# Reading substitutions in a minibinder against a four helix bundle protein

The target is a four helix bundle protein from Cyanophyceae.

Target sequence: MTFDLIRVGANCSEAKAAQSTKDFISKYEIALKEIHEFIFWIEIFIEAELVDAPKFSLLLEEANSIAKILAASIKKLKEKPS

Starting binder sequence: MDVYEFIKEEIKEFREEYKKSGEDYGTALAKFIIKLKKKLMKIIKDLLVAAGKITEEDGKILEELINNSEGFFAYLMERFPKVKEKFEKALQ

The two are predicted to dock like this:
Amino acid sequence: MTFDLIRVGANCSEAKAAQSTKDFISKYEIALKEIHEFIFWIEIFIEAELVDAPKFSLLLEEANSIAKILAASIKKLKEKPS
Amino acid sequence: MDVYEFIKEEIKEFREEYKKSGEDYGTALAKFIIKLKKKLMKIIKDLLVAAGKITEEDGKILEELINNSEGFFAYLMERFPKVKEKFEKALQ
Repeated sequence: MTFDLIRVGANCSEAKAAQSTKDFISKYEIALKEIHEFIFWIEIFIEAELVDAPKFSLLLEEANSIAKILAASIKKLKEKPS
Repeated sequence: MDVYEFIKEEIKEFREEYKKSGEDYGTALAKFIIKLKKKLMKIIKDLLVAAGKITEEDGKILEELINNSEGFFAYLMERFPKVKEKFEKALQ
């Protein structure tokens, strides 16, 4: 329940709404960039001990899972012939 | 504020809005992550003020930088050498 976002991301067949494979890749790359920036900030704050690590560590694990799913999805789409 | 419970509620809201939106998942997710990032920046700023690690004046300056993540992070690095050190190490 709490992290159903990751399960939704794992079942990204909903990409059917994209106009084309290239448009779908572009939108997923935007999401990947944003999640990577998010991860980068949280990692810095944890390592610098600015925030309580245990609560943020769970968030970081979920964000990393989303990033891996997005990267894998983008890779598969880019391997397809035009 | 419980950051974990906050994230849970934001994810729940995103799921419900996505079901109704008609947007493709990548677009909806990117918008959600951008919004969540800004909300977490505000939470971090508030936690630092409440812990006495920055002043309320610093907090107001950070609030004005919410839409400028590079500026927000640069401001923190000026106040927290540990943040700067970890940032530089992460770039290697």

All structures and binding outcomes here are computed, and none has been tested experimentally.

## 1. F72I

The parent, meaning the best design so far, is initially the starting binder. Its Phe72, in helix 4, packs against target Trp41. True or false: the F72I variant and the parent are predicted to bind about equally.

Result: True, and the parent stays. Ile72 still meets Trp41, suggesting that this contact does not need an aromatic ring.

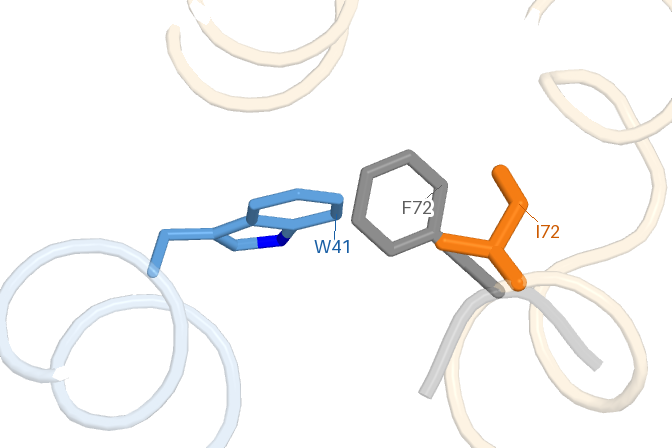
F72I beside target Trp41, with the parent laid onto the new pose, the old side chain gray, the new one orange and the target blue. Dashes in these pictures mark polar contacts in a single prediction; the discussion ignores those that don't recur across predictions.

## 2. L40R+F87S

Binder Leu40, in helix 2, has no consistent target contact, while Phe87, in helix 5, rests on target Phe40. Is L40R+F87S likely to hurt the interaction?

Result: Yes, predicted binding is far worse, and both substitutions are dropped. The variant has no reliable pose to interpret. Adding charge near a nonpolar surface or removing aromatic packing could be responsible.

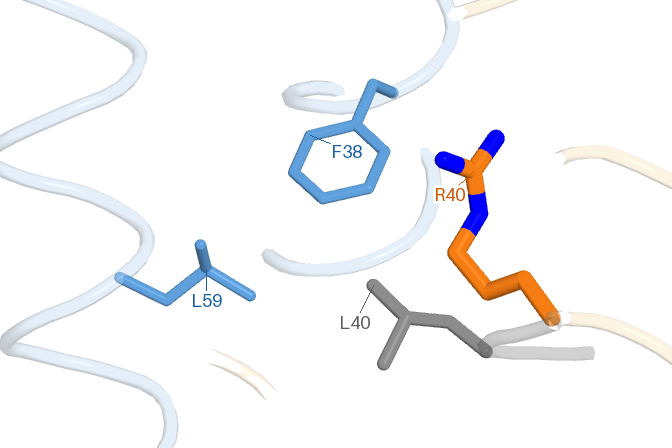
L40R laid onto the parent's pose, with target Phe38 and Leu59.

## 3. G26V

Binder Gly26, in helix 2, only grazes target Lys27, Tyr28 and Ala31. True or false: with G26V, the binder is expected to bind less well than the parent.

Result: False; predicted binding is far better, and this variant becomes the parent. Val26 packs against target Tyr28 and Leu70, probably filling space that glycine leaves empty. Replacing a flexible glycine may also steady the helix.

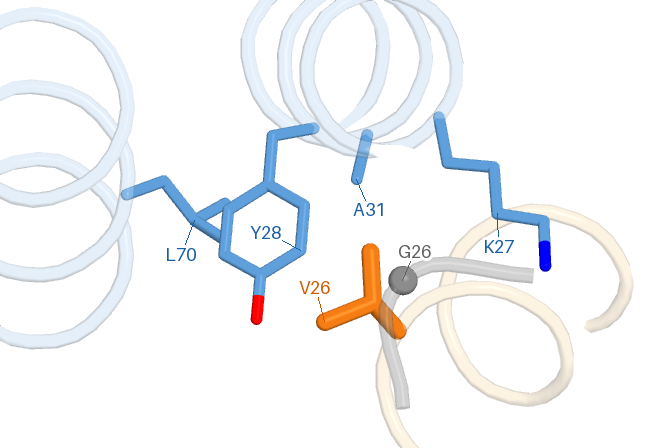
G26V with target Lys27, Tyr28, Ala31 and Leu70.

## 4. F73M+V83T

Binder Phe73, in helix 4, touches target Phe40 and Ile44. Val83, in helix 5, touches those residues plus target Glu43 and Glu47. Would F73M+V83T likely compromise the binder's hold?

Result: Unlikely; the hold is predicted to tighten, and both substitutions join the parent. Met73 lies against target Glu37, Phe40 and Trp41. Thr83 keeps most of valine's packing and adds hydrogen bonds to Glu47 and the backbone of Glu43. Methionine's flexibility and threonine's hydroxyl are both plausible benefits, but neither is tested alone.

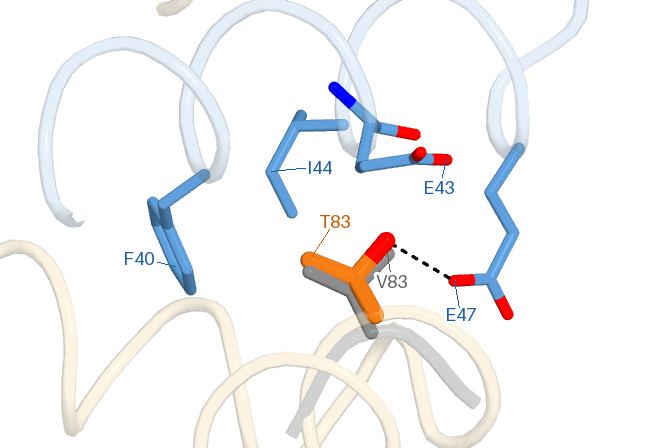
V83T with target Phe40, Glu43, Ile44 and Glu47.

## 5. Y4D+A90H

Binder Tyr4, in helix 1, contacts target Phe3, Lys55 and Phe56, while Ala90, in helix 5, just brushes target His36. Is Y4D+A90H a predicted upgrade for binding?

Result: No, it is a large downgrade, and the parent stays. The pose shifts: Asp4 meets target Leu58, while His90 touches target Phe40 and Ile44 and hydrogen bonds to Glu47. Losing tyrosine's ring or accommodating the larger histidine may unsettle the fit.

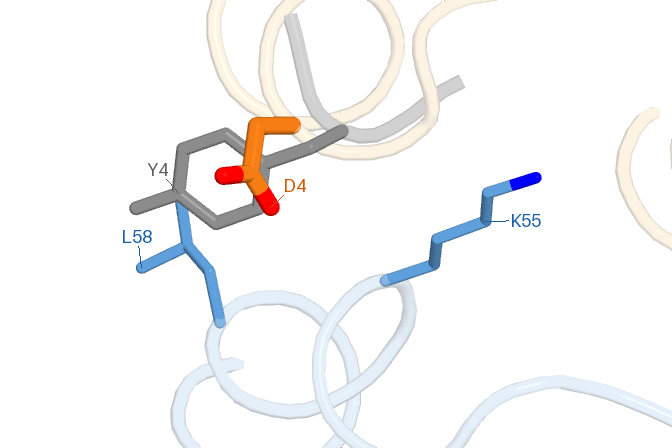
Y4D with target Lys55 and Leu58, the parent laid onto the new pose.

## 6. I44L

Binder Ile44, in helix 2, packs against the target's own Ile44 and Phe45. Does I44L reduce predicted binding?

Result: No, it holds about level, and the parent is retained. Leu44 keeps those partners and reaches target Trp41, which binder Leu40 stops touching. The gain and loss may cancel.

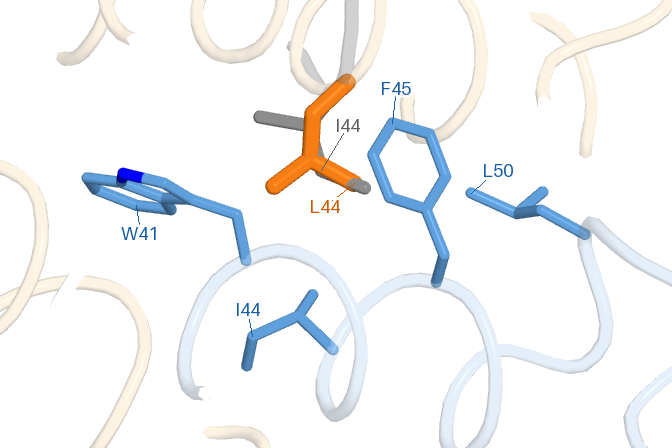
I44L with target Trp41, Ile44, Phe45 and Leu50.

## 7. I34K+I44L

In helix 2, binder Ile34 touches target Glu34, and binder Ile44 touches target Ile44 and Phe45. Claim: the I34K+I44L variant and the parent have about equal predicted binding. True or false?

Result: True, and neither substitution is kept. Leu44 again adds target Trp41. Lys34 lies against Glu34 without forming a salt bridge, which may explain why the opposite charge brings no clear benefit.

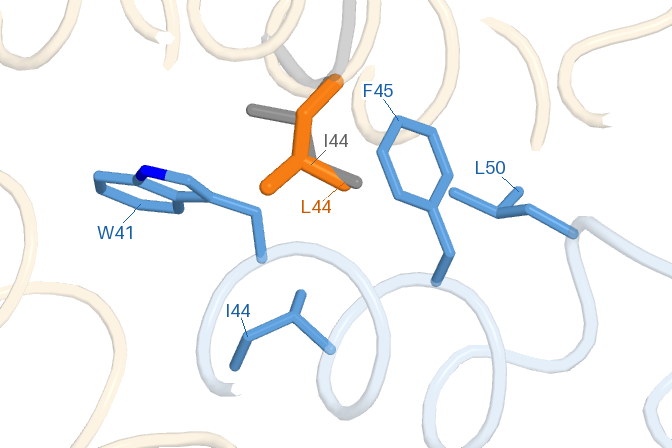
I44L in this variant, with target Trp41, Ile44, Phe45 and Leu50.

## 8. V26S+T83I

Binder Val26 sits against target Lys27, Tyr28 and Leu70. Binder Thr83 combines packing with hydrogen bonds to target Glu43 and Glu47. Is V26S+T83I likely to hurt the interaction?

Result: Yes, predicted binding weakens, so the parent stays. Ser26 retains only Tyr28, and Ile83 packs without hydrogen bonding. Either loss could account for the decline.

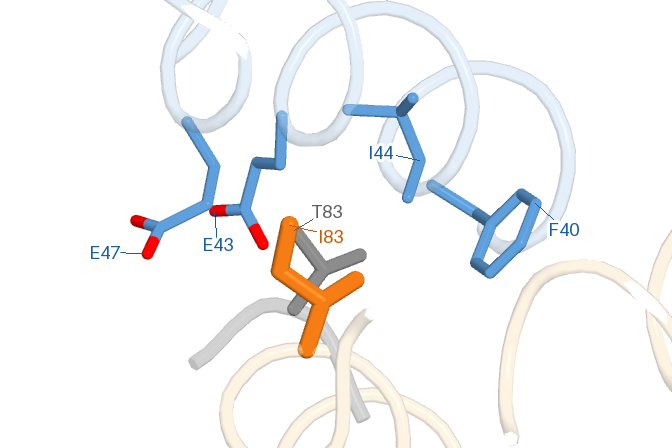
T83I with target Phe40, Glu43, Ile44 and Glu47.

## 9. L29W

Binder Leu29, in helix 2, contacts target Ile66. True or false: with L29W, predicted binding falls below the parent's.

Result: True, and the substitution is dropped. Trp29 meets target Ala31 and Ile35 instead, while binder Ile33 loses its contact with Ile35. The bulky ring appears to displace a neighbor while giving up leucine's partner.

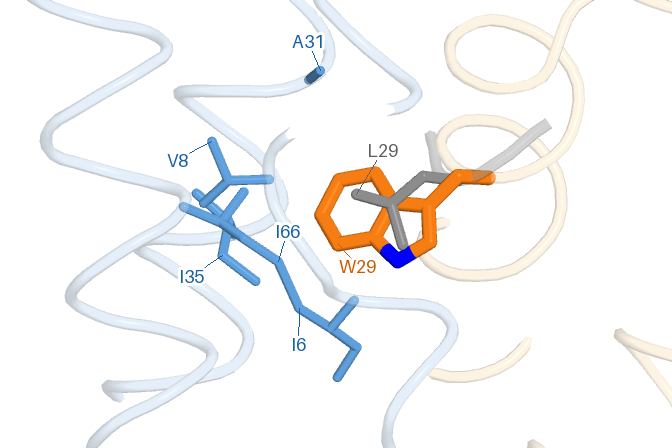
L29W with target Ile6, Val8, Ala31, Ile35 and Ile66.

## 10. K37Y

Binder Lys37, in helix 2, forms salt bridges with target Glu34 and Glu37, though it also sits near the target's positive Lys33. Would K37Y likely compromise the hold?

Result: Yes, the modeled hold is weaker, and the parent stays. Tyr37 rests on target Trp41, but this packing apparently cannot repay the lost salt bridges.

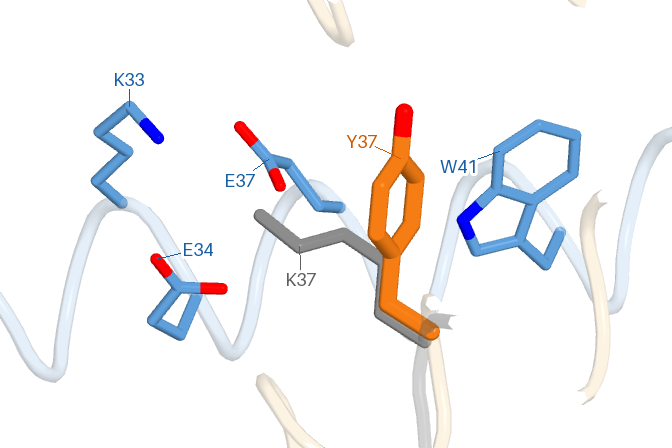
K37Y with target Lys33, Glu34, Glu37 and Trp41.

## 11. V3F

Binder Val3, in helix 1, touches target Phe45 and Val51. Is V3F a predicted upgrade over the parent?

Result: No, it is a downgrade and is not kept. The new ring adds target Ile42 and Phe56, but binder Tyr4 and Lys8 lose target Phe3, and binder Ile43 loses Phe45. The extra bulk probably disturbs the surrounding packing.

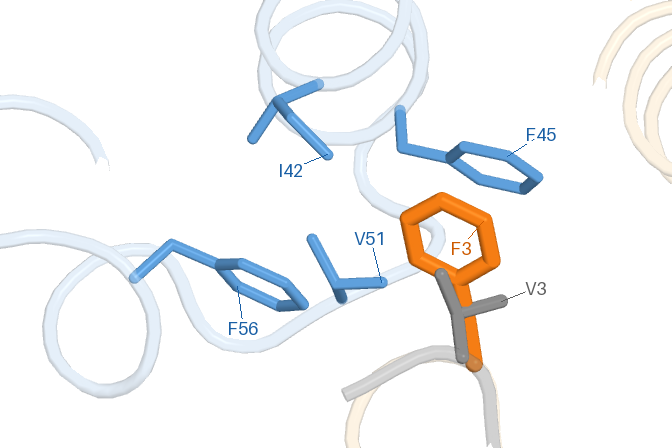
V3F with target Ile42, Phe45, Val51 and Phe56.

## 12. I11E+K86E

Binder Ile11, in helix 1, packs against target Phe3, and Lys86, in helix 5, forms a salt bridge with target Glu43. Does I11E+K86E reduce predicted binding?

Result: Yes, it does, and the parent stays. Glu11 touches target Thr2 instead of Phe3, and Glu86 puts a negative charge beside Glu43. Lost nonpolar packing, charge repulsion or both may be at work.

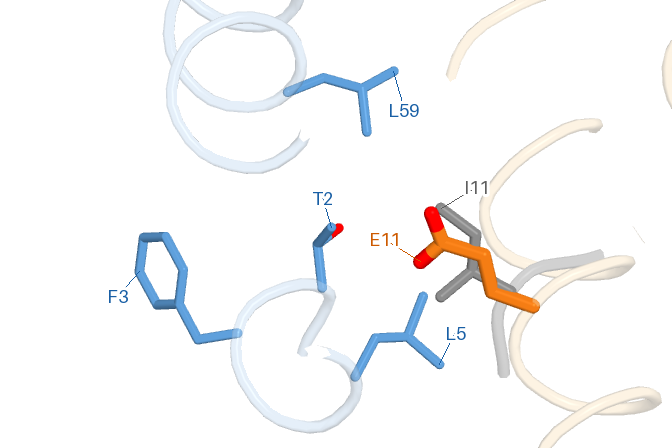
I11E with target Thr2, Phe3, Leu5 and Leu59.

## 13. K37L+F80W

Binder Lys37 pairs with target Glu34 and Glu37, while Phe80, in a binder loop, contacts target Ile44, Glu47 and Ala48. True or false: K37L+F80W is expected to leave binding weaker than the parent's.

Result: True, and both substitutions are dropped. Trp80 keeps the same partners, while Leu37 trades the salt bridges for packing against target Glu37, Phe38 and Trp41. As with K37Y, the lost charge is a likely cause, although Trp80 may contribute.

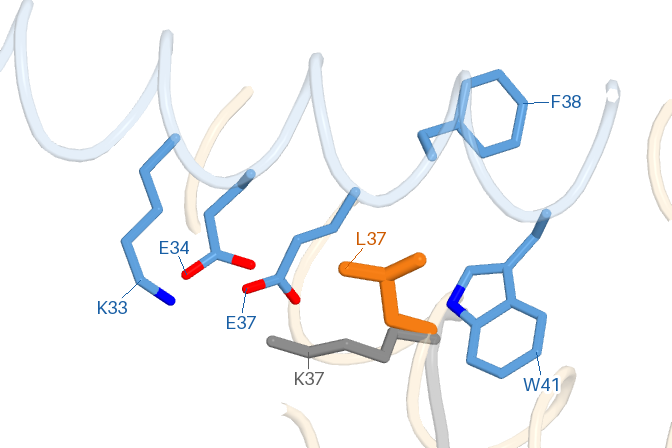
K37L with target Lys33, Glu34, Glu37, Phe38 and Trp41.

## 14. K8I+R15K

In helix 1, binder Lys8 touches target Met1 and Phe3, and Arg15 touches target Asp4. Would K8I+R15K likely compromise the hold?

Result: Unlikely; the predicted hold is about the same, and the parent stays. Neither new residue makes a consistent target contact, while binder Asp2 gains a salt bridge with target Lys55. The lost contacts may be minor, or the new bridge may offset them.

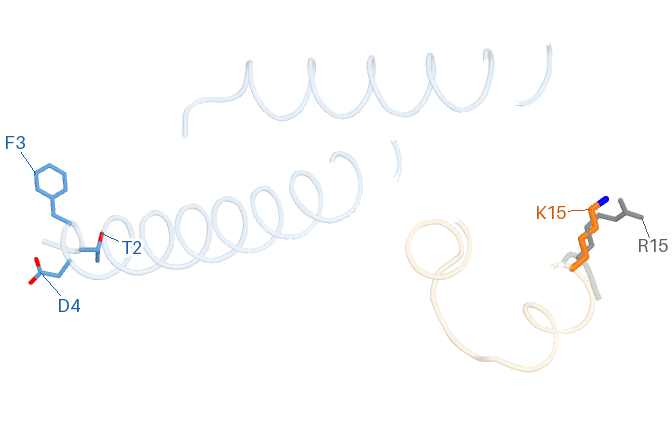
R15K with target Thr2, Phe3 and Asp4.

## 15. L36W+K53Y

Binder Leu36, in helix 2, rests on target Phe38. Lys53, in a binder loop, touches target Ala48 and forms a salt bridge with Glu49. Is L36W+K53Y a predicted upgrade?

Result: No, it is a downgrade, and the parent stays. Trp36 still meets Phe38. Tyr53 touches Ala48 and hydrogen bonds to its backbone, but the salt bridge is gone. That loss or tryptophan's bulk could explain the outcome.

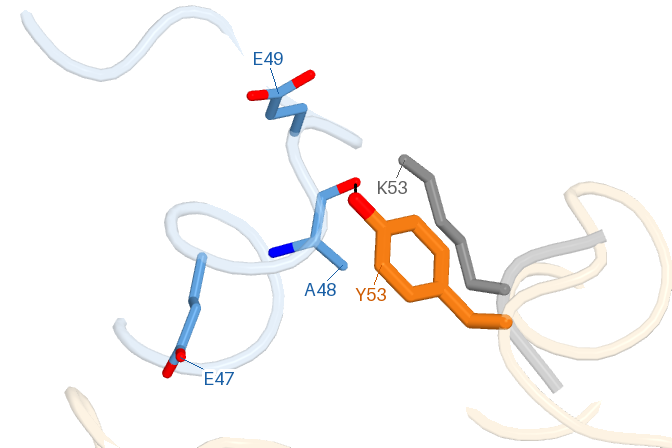
K53Y with target Glu47, Ala48 and Glu49.

## 16. Y18L+I44L

Binder Tyr18, in helix 1, only skims target Asn11, while binder Ile44 contacts target Ile44 and Phe45. Does Y18L+I44L reduce predicted binding?

Result: No, it holds about level, and the parent is retained. Leu18 has no lasting target contact, and Leu44 again reaches target Trp41. Position 18 seems to contribute little.

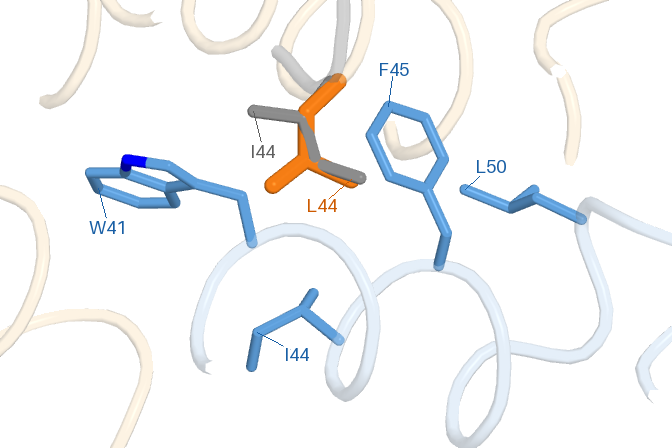
I44L alongside target Trp41, Ile44, Phe45 and Leu50.

## What this target wants from a binder

The best design overall carries G26V+F73M+V83T and is predicted to bind far better than the start, with a confidently modeled interface.

Final binder sequence: MDVYEFIKEEIKEFREEYKKSGEDYVTALAKFIIKLKKKLMKIIKDLLVAAGKITEEDGKILEELINNSEGFMAYLMERFPKTKEKFEKALQ

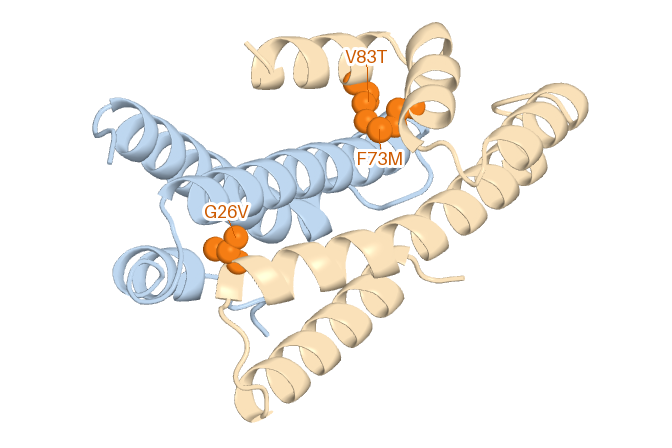
The final complex, with the target pale blue, the binder pale orange and side chains that differ from the start as orange spheres.

The predictions favor a largely nonpolar face on binder helix 2. The clearest preference is for valine over glycine at position 26, against target Tyr28 and Leu70. Binder Leu29 meets target Ile66, and binder positions 36, 40, 41 and 44 cover target Phe38, Trp41 and Phe45. On either side, binder Val3, Tyr4 and Ile11 pack around target Phe3, Val51 and Phe56, while binder Phe87 meets target Phe40. Met73 and Thr83 are favored as a pair, combining flexible packing with hydrogen bonds to target Glu43 and Glu47.

Positive charge is favored at binder position 37, facing target Glu34 and Glu37. Paired substitutions suggest, less firmly, the same at positions 53 and 86, facing target Glu49 and Glu43 respectively. Binder positions 8, 15, 18, 34, 44 and 72 tolerate the changes tried.

The predictions argue against large aromatic rings at binder positions 3 and 29 and against trading salt bridges for packing. Variants that put charge at nonpolar positions 4, 11 or 40 also fare worse, though each carries a second substitution. A new contact is worth judging by what it displaces.